# Design review: a nanobody against a Bacteroidota HIT family protein

The target is a HIT family protein from Bacteroidota, possibly a single domain of it.

Target sequence: MPVNSFDEPSCPFCKDSIPASAFMESEYFLAIYNISPILRGHSLVIPKKHIQSLFELSEKETNEFFTFSRSVTKVLIEAFKGEGYDWSIQEGKSAGQSVPHLHLHIVVRKPGDLKKDEEWYDKVRNSEREFLDTSGRTRLSDEEYLFYTDYLKHEAKRFKD

Starting nanobody: QVQLQESGGGLVQAGGSLRLSCAASGSSLSDYVLGWYRQAPGKEREFVAGIKGDDFRFYADSVKGRFTISRDNDTVYLQMNSLKPEDTAVYYCAAINVTPSRVDGEYLYWGQGTQVTVSS

This is the structural model for those sequences.
């Protein structure tokens, strides 16, 4: 088994396919589209290494995490015609963490995107659970995931210049 | 719902040109990125070109400089110049929703495809 039998080979963010699916990349981080999005545009920023907590980041990595996430958020707002965004990190079981690999949720927002009776926090927790459980039902098909990933790679190129 | 109908495929000699058209219909087409994918026999479908709105155009590296995507109202065009045998494929028009709304019915729409054959 790899260094951590639950972490690296079984971790959905440590799969060999993840770097090819990234639409943006920095020295330490990747941006990937969420296969079980809460709303269209829901993406993740993750470290390339299997790091489980914000508290494991060095000062340099922490600064890059924030700066990179800002850039990803600007791309997502443009790509999905957003008017706002939410950032969310859940660490620890009491916060509803399902994947022990640091990941920032970025959700693009516009007026009327959630129903009146929908709770933001419940949607995030369900998205975390559905990310791990492929028997659930908001998971994108492989074709849908590929198209959003291709689209975002091209949108991100606009922002490099 | 979105409906897409391609036309303009055919047989052409290497170095030649073709222009594909995709007639798009449906409500809220401005919510969609429209584009072209292609699939050669035995290969996976691959991205060719996309257009967002009237003026953001993007291309796969393999076709840059040879293909031009454009839009006139609800019709999307792919002008294909300097065609090579490796451009031989079924070309599909595609539409994907890019608004931040609920993912009930996350929609990716395809046309029926039009054959392009480039002979050497």
């Amino acid at each position: 088994m790899p260094v951590n039998s639950f972490d690296e080979p079984s971790c959905p963010f440590c799969k060999d396919s993840i770097p090819a699916s990234a639409f943006m990349e920095s020295e330490y981080f990747l941006a990937i589209y969420n296969i079980s999005p809460i709303l269209r545009g829901h993406s993740l920023v993750i470290p390339k290494k299997h790091i489980q907590s914000l508290f494991e980041l060095s000062e340099k990595e922490t600064n890059e995490f924030f700066t990179f996430s800002r850039s990803v958020t600007k791309v997502l707002i443009e790509a999905f015609k957003g008017e706002g965004y939410d950032w969310s990190i859940q660490e620890g079981k009491s916060a509803g963490q399902s994947v022990p690999h640091l990941h920032l949720h970025i959700v693009v927002r516009k007026p009327g995107d959630l129903k009146k009776d929908e709770e933001w926090y419940d949607k995030v927790r369900n998205s975390e659970r559905e990310f791990l459980d492929t028997s659930g039902r908001t998971r994108l098909s492989d074709e849908e995931y590929l198209f959003y990933t291709d689209y975002l790679k091209h949108e991100a190129k606009r922002f490099k210049d | 719902q979105v409906q897409l109908q391609e036309s303009g495929g055919g047989l052409v000699q290497a170095g030649g040109s073709l222009r594909l058209s995709c007639a798009a219909s449906g409500s809220s087409l401005s919510d969609y990125v429209l584009g072209w994918y292609r699939q050669a026999p035995g290969k996976e479908r691959e991205f060719v070109a996309g257009i967002k709105g009237d003026d953001f155009r993007f291309y796969a590296d393999s076709v840059k400089g040879r293909f031009t995507i454009s839009r006139d109202n609800d019709t999307v065009y792919l002008q294909m110049n300097s065609l090579k045998p490796e451009d031989t494929a079924v070309y599909y028009c595609a539409a994907i929703n890019v608004t931040p709304s609920r993912v009930d019915g996350e929609y990716l729409y395809w046309g029926q495809g039009t054959q392009v054959t480039v002979s050497s």

All structures and binding outcomes here are computed predictions, with no measurements behind them. Numbering is sequential along each chain, not by an antibody scheme.

The nanobody lays its framework and CDR2 against the target's helical E143–R158 stretch, covering F147, Y151 and H154. CDR3 continues over target Y148 and F80 to the loops bearing R40 and K110. Below, substituted residues are the binder's and their partners the target's. Each mutant is built on and compared with the parent, the best design so far.

## 1. F56W/V98I

F56 in CDR2 rests on E155 and R158, and V98 in CDR3 on F80 and Y151. The pair is predicted to enhance affinity and becomes the parent. W56 additionally reaches Y151 and H154, while I98 trades F80 for K81. The larger side chains probably cover more surface, though neither is tested alone.

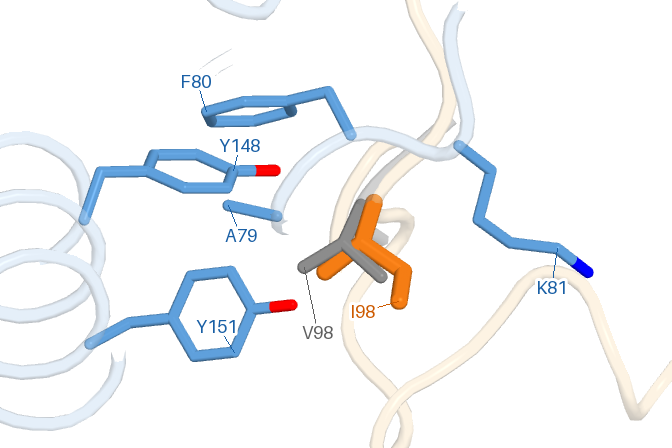
V98I near target F80, K81 and Y151, with the old side chain gray, the new one orange and target residues blue. Only one of the repeated predictions is pictured each time, with dashes for its possible hydrogen bonds; the text follows the consensus of the predictions, so the two can differ.

## 2. K52Y/N97W

K52 in CDR2 hydrogen-bonds to Y151 and the E78 backbone and pairs with E155. N97 in CDR3 touches R40 and bonds to Y148 through its backbone. Predicted binding is weaker than the parent's. Y52 meets only K81, and although W97 keeps the old contacts, binder T99 and S101 lose hydrogen bonds to R40. Either loss could be responsible.

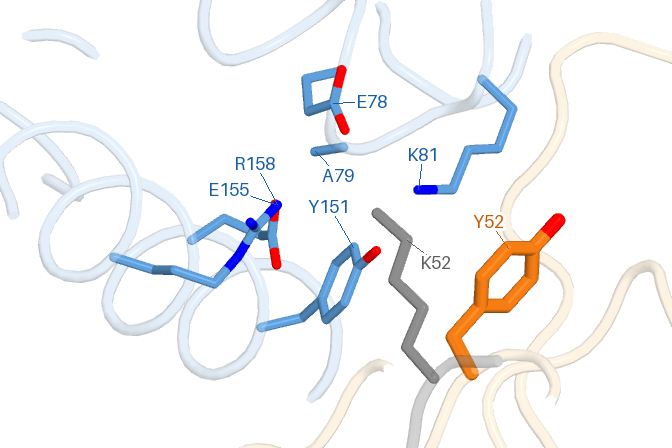
K52Y among target E78, K81, Y151 and E155.

## 3. K52I/I98S

K52 holds its polar network, and I98 lies against K81 and Y151. Modelled engagement falls sharply. No reliable pose emerges, so new contacts cannot be read. Removing both a charge and a hydrophobic group around Y151 may be too much.

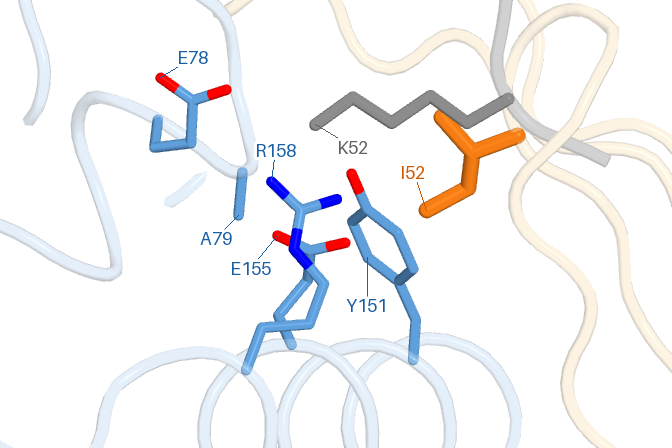
K52I with target E78, Y151, E155 and R158.

## 4. K52D/Y107H

K52 pairs with E155 but sits near the like-charged R158. Y107 in CDR3 bonds to S141 and touches E144 and Y148. The prediction is affinity-neutral, so the parent stays. D52 reverses the electrostatics, pairing with R158 while facing E155, and H107 bonds to R40 and Y148. These gains may offset the lost lysine network.

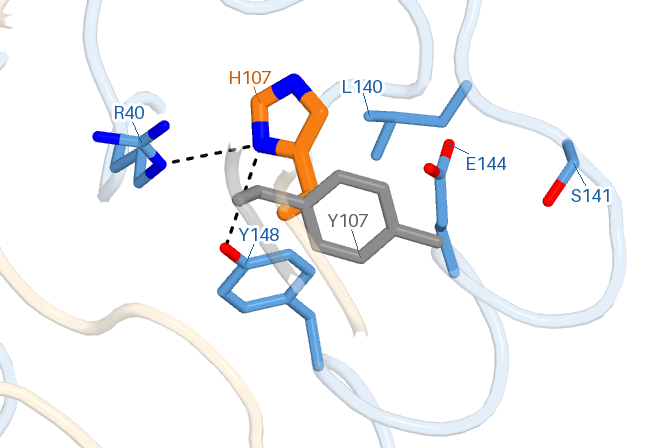
Y107H among target R40, L140, S141, E144 and Y148.

## 5. I96L/Y107S

I96 in CDR3 sits on F147 and Y148, while Y107 spans S141, E144 and Y148. This mutant is expected to bind more strongly and becomes the parent. L96 keeps both aromatic partners, S107 bonds to R40, and framework Y37 regains a hydrogen bond to target D150. A better leucine fit or the new serine bond could explain it.

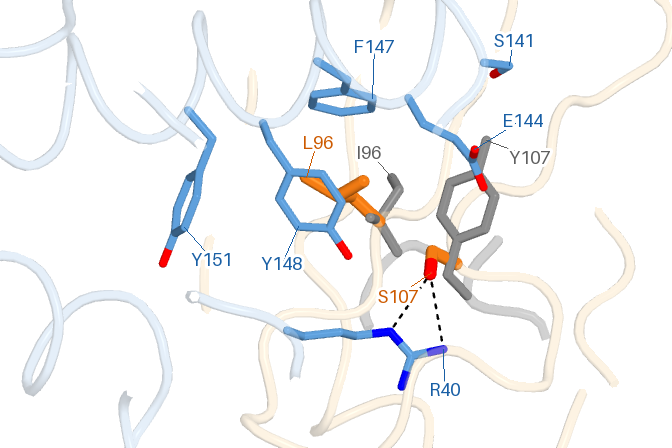
Y107S and I96L with target R40, E144, F147 and Y148.

## 6. S30G/R102K

S30 in CDR1 bonds to K81, and R102 in CDR3 to R40, both through their backbones; R102 also lies near the positive K115. Predicted engagement is essentially unchanged, and the parent stays. G30 keeps its bond, which needs no side chain. K102 lies near K123 instead, apparently swapping one repulsion for another.

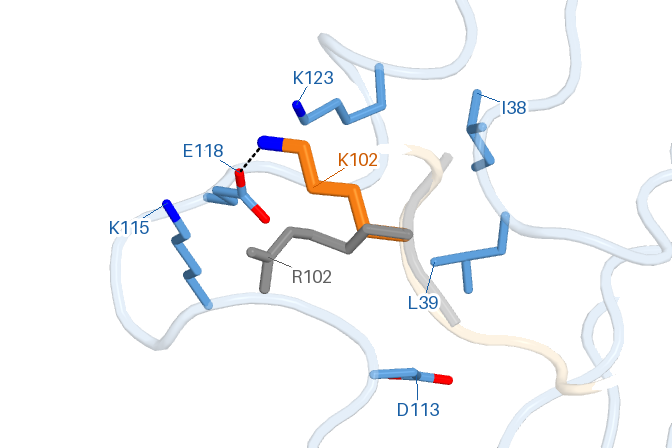
R102K near target K115, E118 and K123.

## 7. Y59T/T99Y

Y59 in CDR2 only grazes H154, and T99 in CDR3 brushes R40, F80 and K110. The pair is computed to be affinity-neutral and is not kept. T59 remains peripheral and Y99 leans on K110, while binder W56 trades some packing for a hydrogen bond to E155. The changes seem to balance.

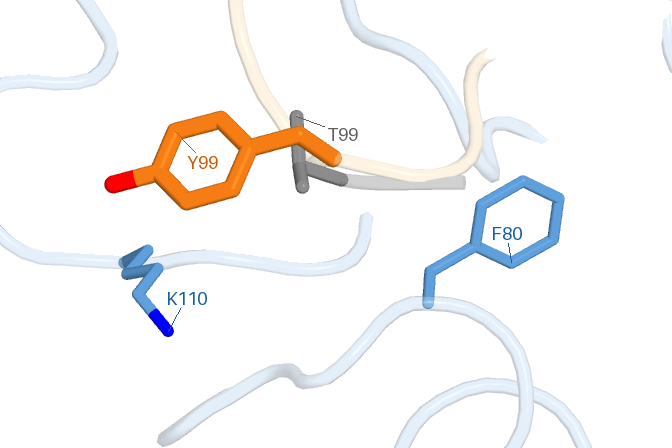
T99Y beside target F80 and K110.

## 8. K52R/T99S/R102S

K52 links E78, Y151 and E155, T99 makes only glancing contacts, and R102 sits near K115. Predicted binding is stronger, making this the parent. R52 preserves the lysine's network, S99 bonds to K110, and S102 bonds to E118 and the D113 backbone. Binder D104 gains a salt bridge with K115. Removing a positive charge beside this lysine-bearing loop plausibly helps, but the three effects cannot be separated.

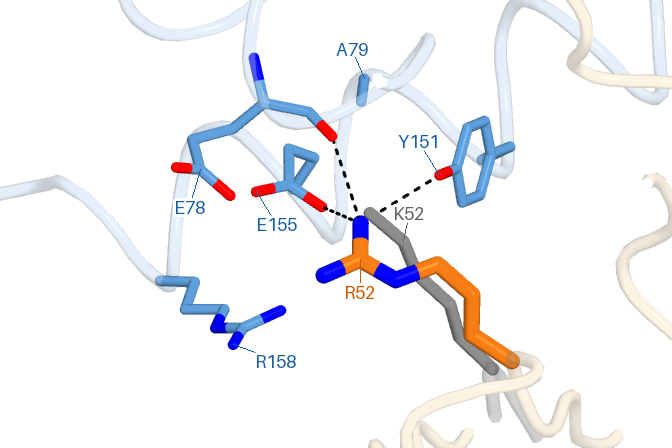
K52R among target E78, Y151, E155 and R158.

## 9. N97T/V103G

N97 touches R40 and Y148, and V103 in CDR3 nestles against L39 and R40. Engagement wanes in the model. T97 retains the asparagine's contacts, but G103 leaves both partners and merely skims K115. Lost hydrophobic contact and a looser loop are plausible causes.

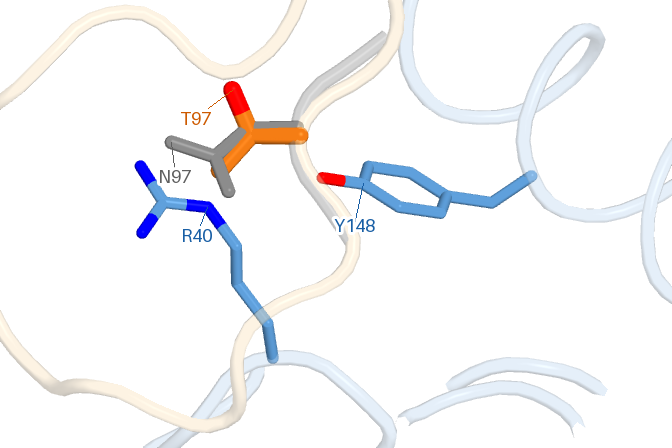
N97T beside target R40 and Y148.

## 10. R52P/P100G/S107A

R52 carries the CDR2 polar network, P100 in CDR3 sits against F80, V108 and K110, and S107 bonds to R40. The predicted effect is a large loss of affinity. P52 retains only Y151 contact, G100 hardly reaches the target, and A107 has no hydroxyl to offer. Weakening three sites together probably explains the size of the drop.

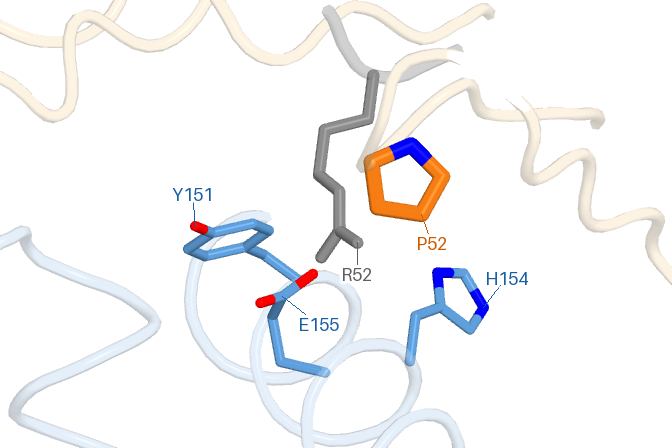
R52P near target Y151, H154 and E155, with the old binder overlaid on the new pose.

## 11. F58D/V103L

F58 in CDR2 covers Y151 and H154, and V103 meets L39 and R40. The mutant is predicted to bind more weakly than the parent. D58 keeps only H154, and L103 shifts from L39 to P37. Aspartate is likely a poor replacement for a ring on this aromatic surface, though leucine may contribute.

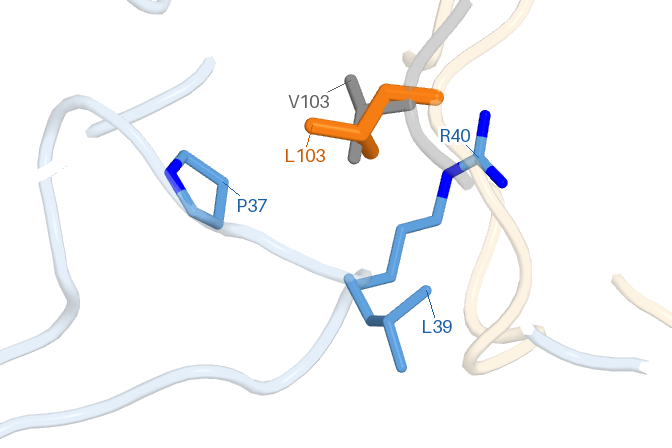
V103L beside target P37, L39 and R40.

## 12. Y59I/S102T

Y59 skims H154, while S102 bonds to D113 and E118. Computed engagement declines. I59 has no stable partner, and T102 keeps the serine's bonds and adds K115 contact. Binder R52 and W56 lose packing against Y151 and H154, respectively, but the substituted residues' own contacts do not explain the result.

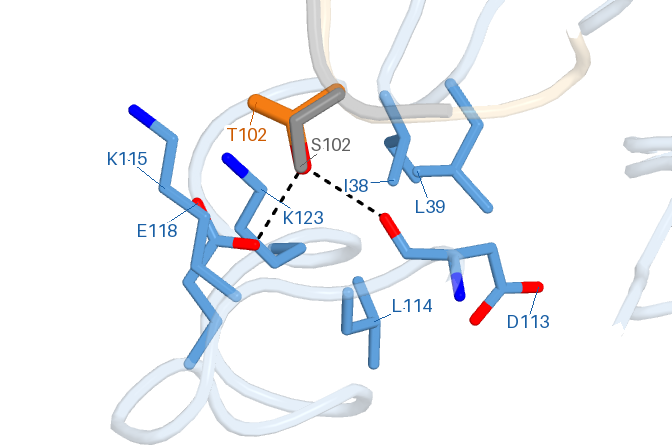
S102T among target D113, K115 and E118.

## 13. R52S/Y59D/L108E

R52 bridges to E155, Y59 is peripheral, and L108 in CDR3 lies over E143, E144 and F147. The combination is predicted to reduce affinity. S52 abandons the network, and D59 stays marginal. E108 loses F147 and brings negative charge next to E144, despite bonding to its backbone. Framework R45 also loses its salt bridge to target E143. Repulsion and lost contacts probably both count.

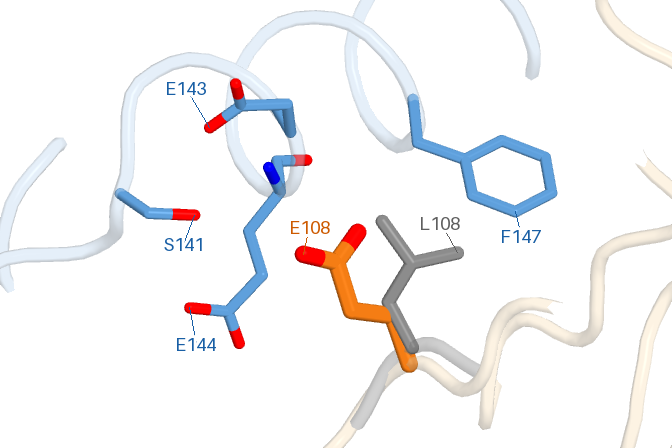
L108E near target E143, E144 and F147.

## 14. F58Y/P100R/S101D

F58 covers Y151 and H154, P100 meets F80, V108 and K110, and neighbouring S101 hydrogen-bonds to R40. Binding is expected to be weaker than the parent's. Y58 keeps both partners, but R100 and D101 make only faint contact, and binder S99 and S102 lose hydrogen bonds. The CDR3 tip seems to fit poorly with these charged side chains.

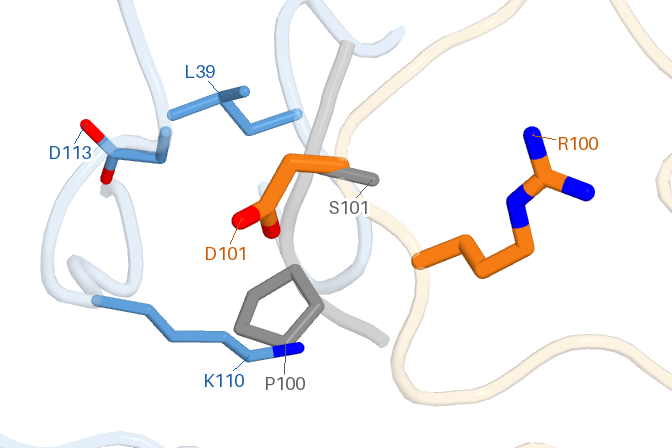
P100R and S101D near target L39, K110 and D113, with the old binder overlaid on the new pose.

## 15. P100V/S101G

P100 occupies the F80/V108 patch, and S101 holds R40 through both backbone and side chain. Modelled engagement persists at about the same level, so the parent stays. V100 keeps the patch and adds backbone bonds to F80 and K110, while G101 retains the backbone link to R40. Valine's gains may offset hydrogen bonds lost nearby.

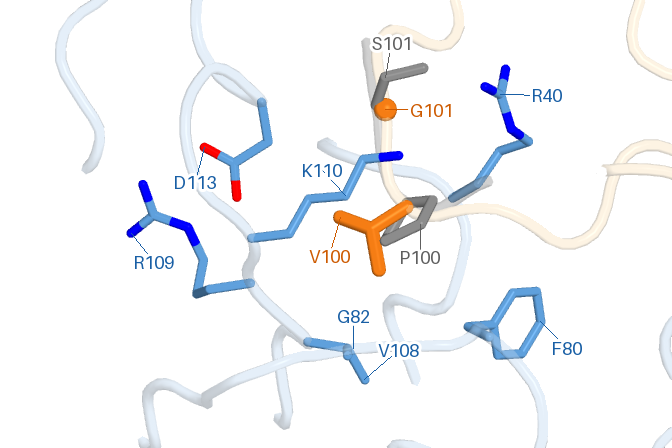
P100V and S101G among target R40, F80, V108 and K110.

## 16. I98P/S99T

I98 now spans F80 and Y151, and S99 bonds to K110. The prediction is affinity-reducing. P98 touches only F80, T99 exchanges the K110 bond for a backbone bond to R40, and binder R52 stops hydrogen-bonding to Y151. A weaker hold on Y151 is one likely cause.

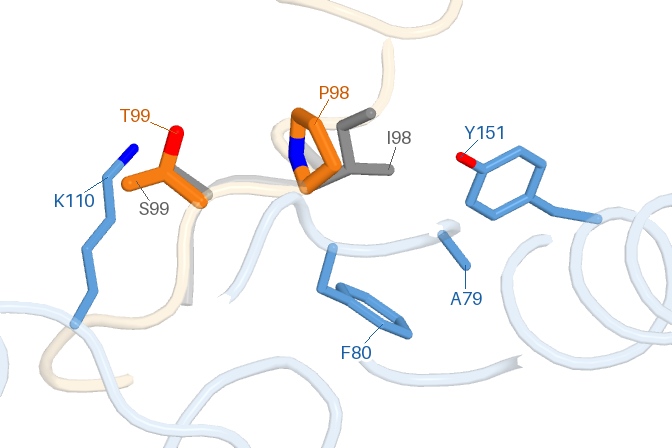
I98P and S99T with target F80, K110 and Y151.

## 17. N97D/P100V

N97 lies against R40, and P100 against F80, V108 and K110. Predicted binding is about as strong as in the parent, which is retained. D97 adds a salt bridge to R40 and V100 again fills the patch, but binder S99 and S102 each lose a hydrogen bond, perhaps cancelling the gain.

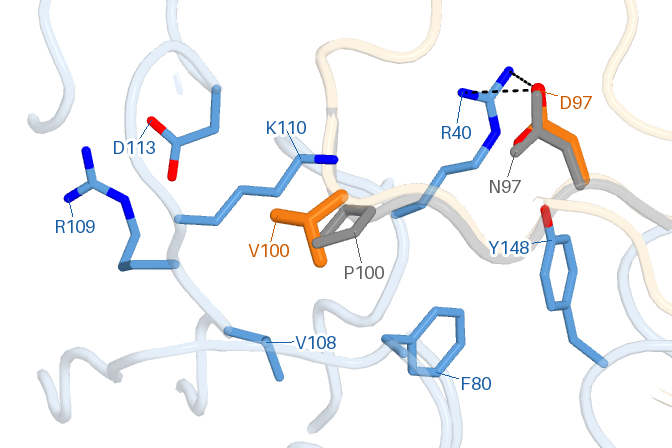
P100V and N97D with target R40, F80, V108 and Y148.

## 18. W56H/E106N/L108K

W56 covers H154, E155 and R158. E106 in CDR3 sits near the like-charged E144, and L108 covers E143, E144 and F147. Engagement is predicted to weaken. H56 bonds to E155 and R158 but leaves H154, N106 has no lasting partner, and K108 pairs with E143. Better charge matching apparently fails to repay the lost nonpolar surface.

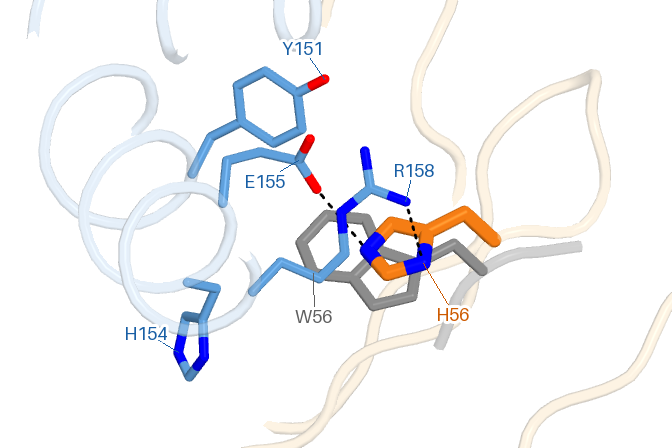
W56H among target Y151, H154, E155 and R158.

## The resulting design

Mutant 8 is the best overall, carrying K52R/F56W/I96L/V98I/T99S/R102S/Y107S. Its modelled interface is confident, and it is predicted to bind far better than the starting design.

Final sequence: QVQLQESGGGLVQAGGSLRLSCAASGSSLSDYVLGWYRQAPGKEREFVAGIRGDDWRFYADSVKGRFTISRDNDTVYLQMNSLKPEDTAVYYCAALNISPSSVDGESLYWGQGTQVTVSS

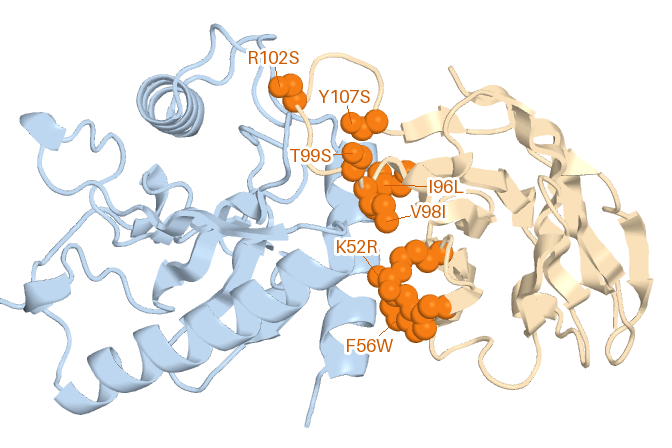
The final complex, with the target pale blue, the binder pale orange and side chains that differ from the start as orange spheres.

## What this target wants

Every mutant combines substitutions, so preferences at single positions are inferences. Along the target's F147–H154 face, the predictions favor nonpolar cover: binder W56, an aromatic at 58, and aliphatic residues at 96, 98 and 108, supported by framework Y37 and F47. At 52 they favor arginine or lysine linking target E78, Y151 and E155. Aspartate is the only alternative seen in a neutral mutant, alongside Y107H.

Against the target's loops, they favor compact CDR3 residues: proline or valine at 100 for F80 and V108, valine at 103 for L39, and serines at 99, 102 and 107 to bond with K110, D113/E118 and R40.

The predictions argue against losing the polar network at 52 without compensation, glycine at 100 or 103, charges at 100 and 101 together, and acidic residues at 58 or 108. An added salt bridge does not guarantee better predicted binding, especially when it comes with lost packing.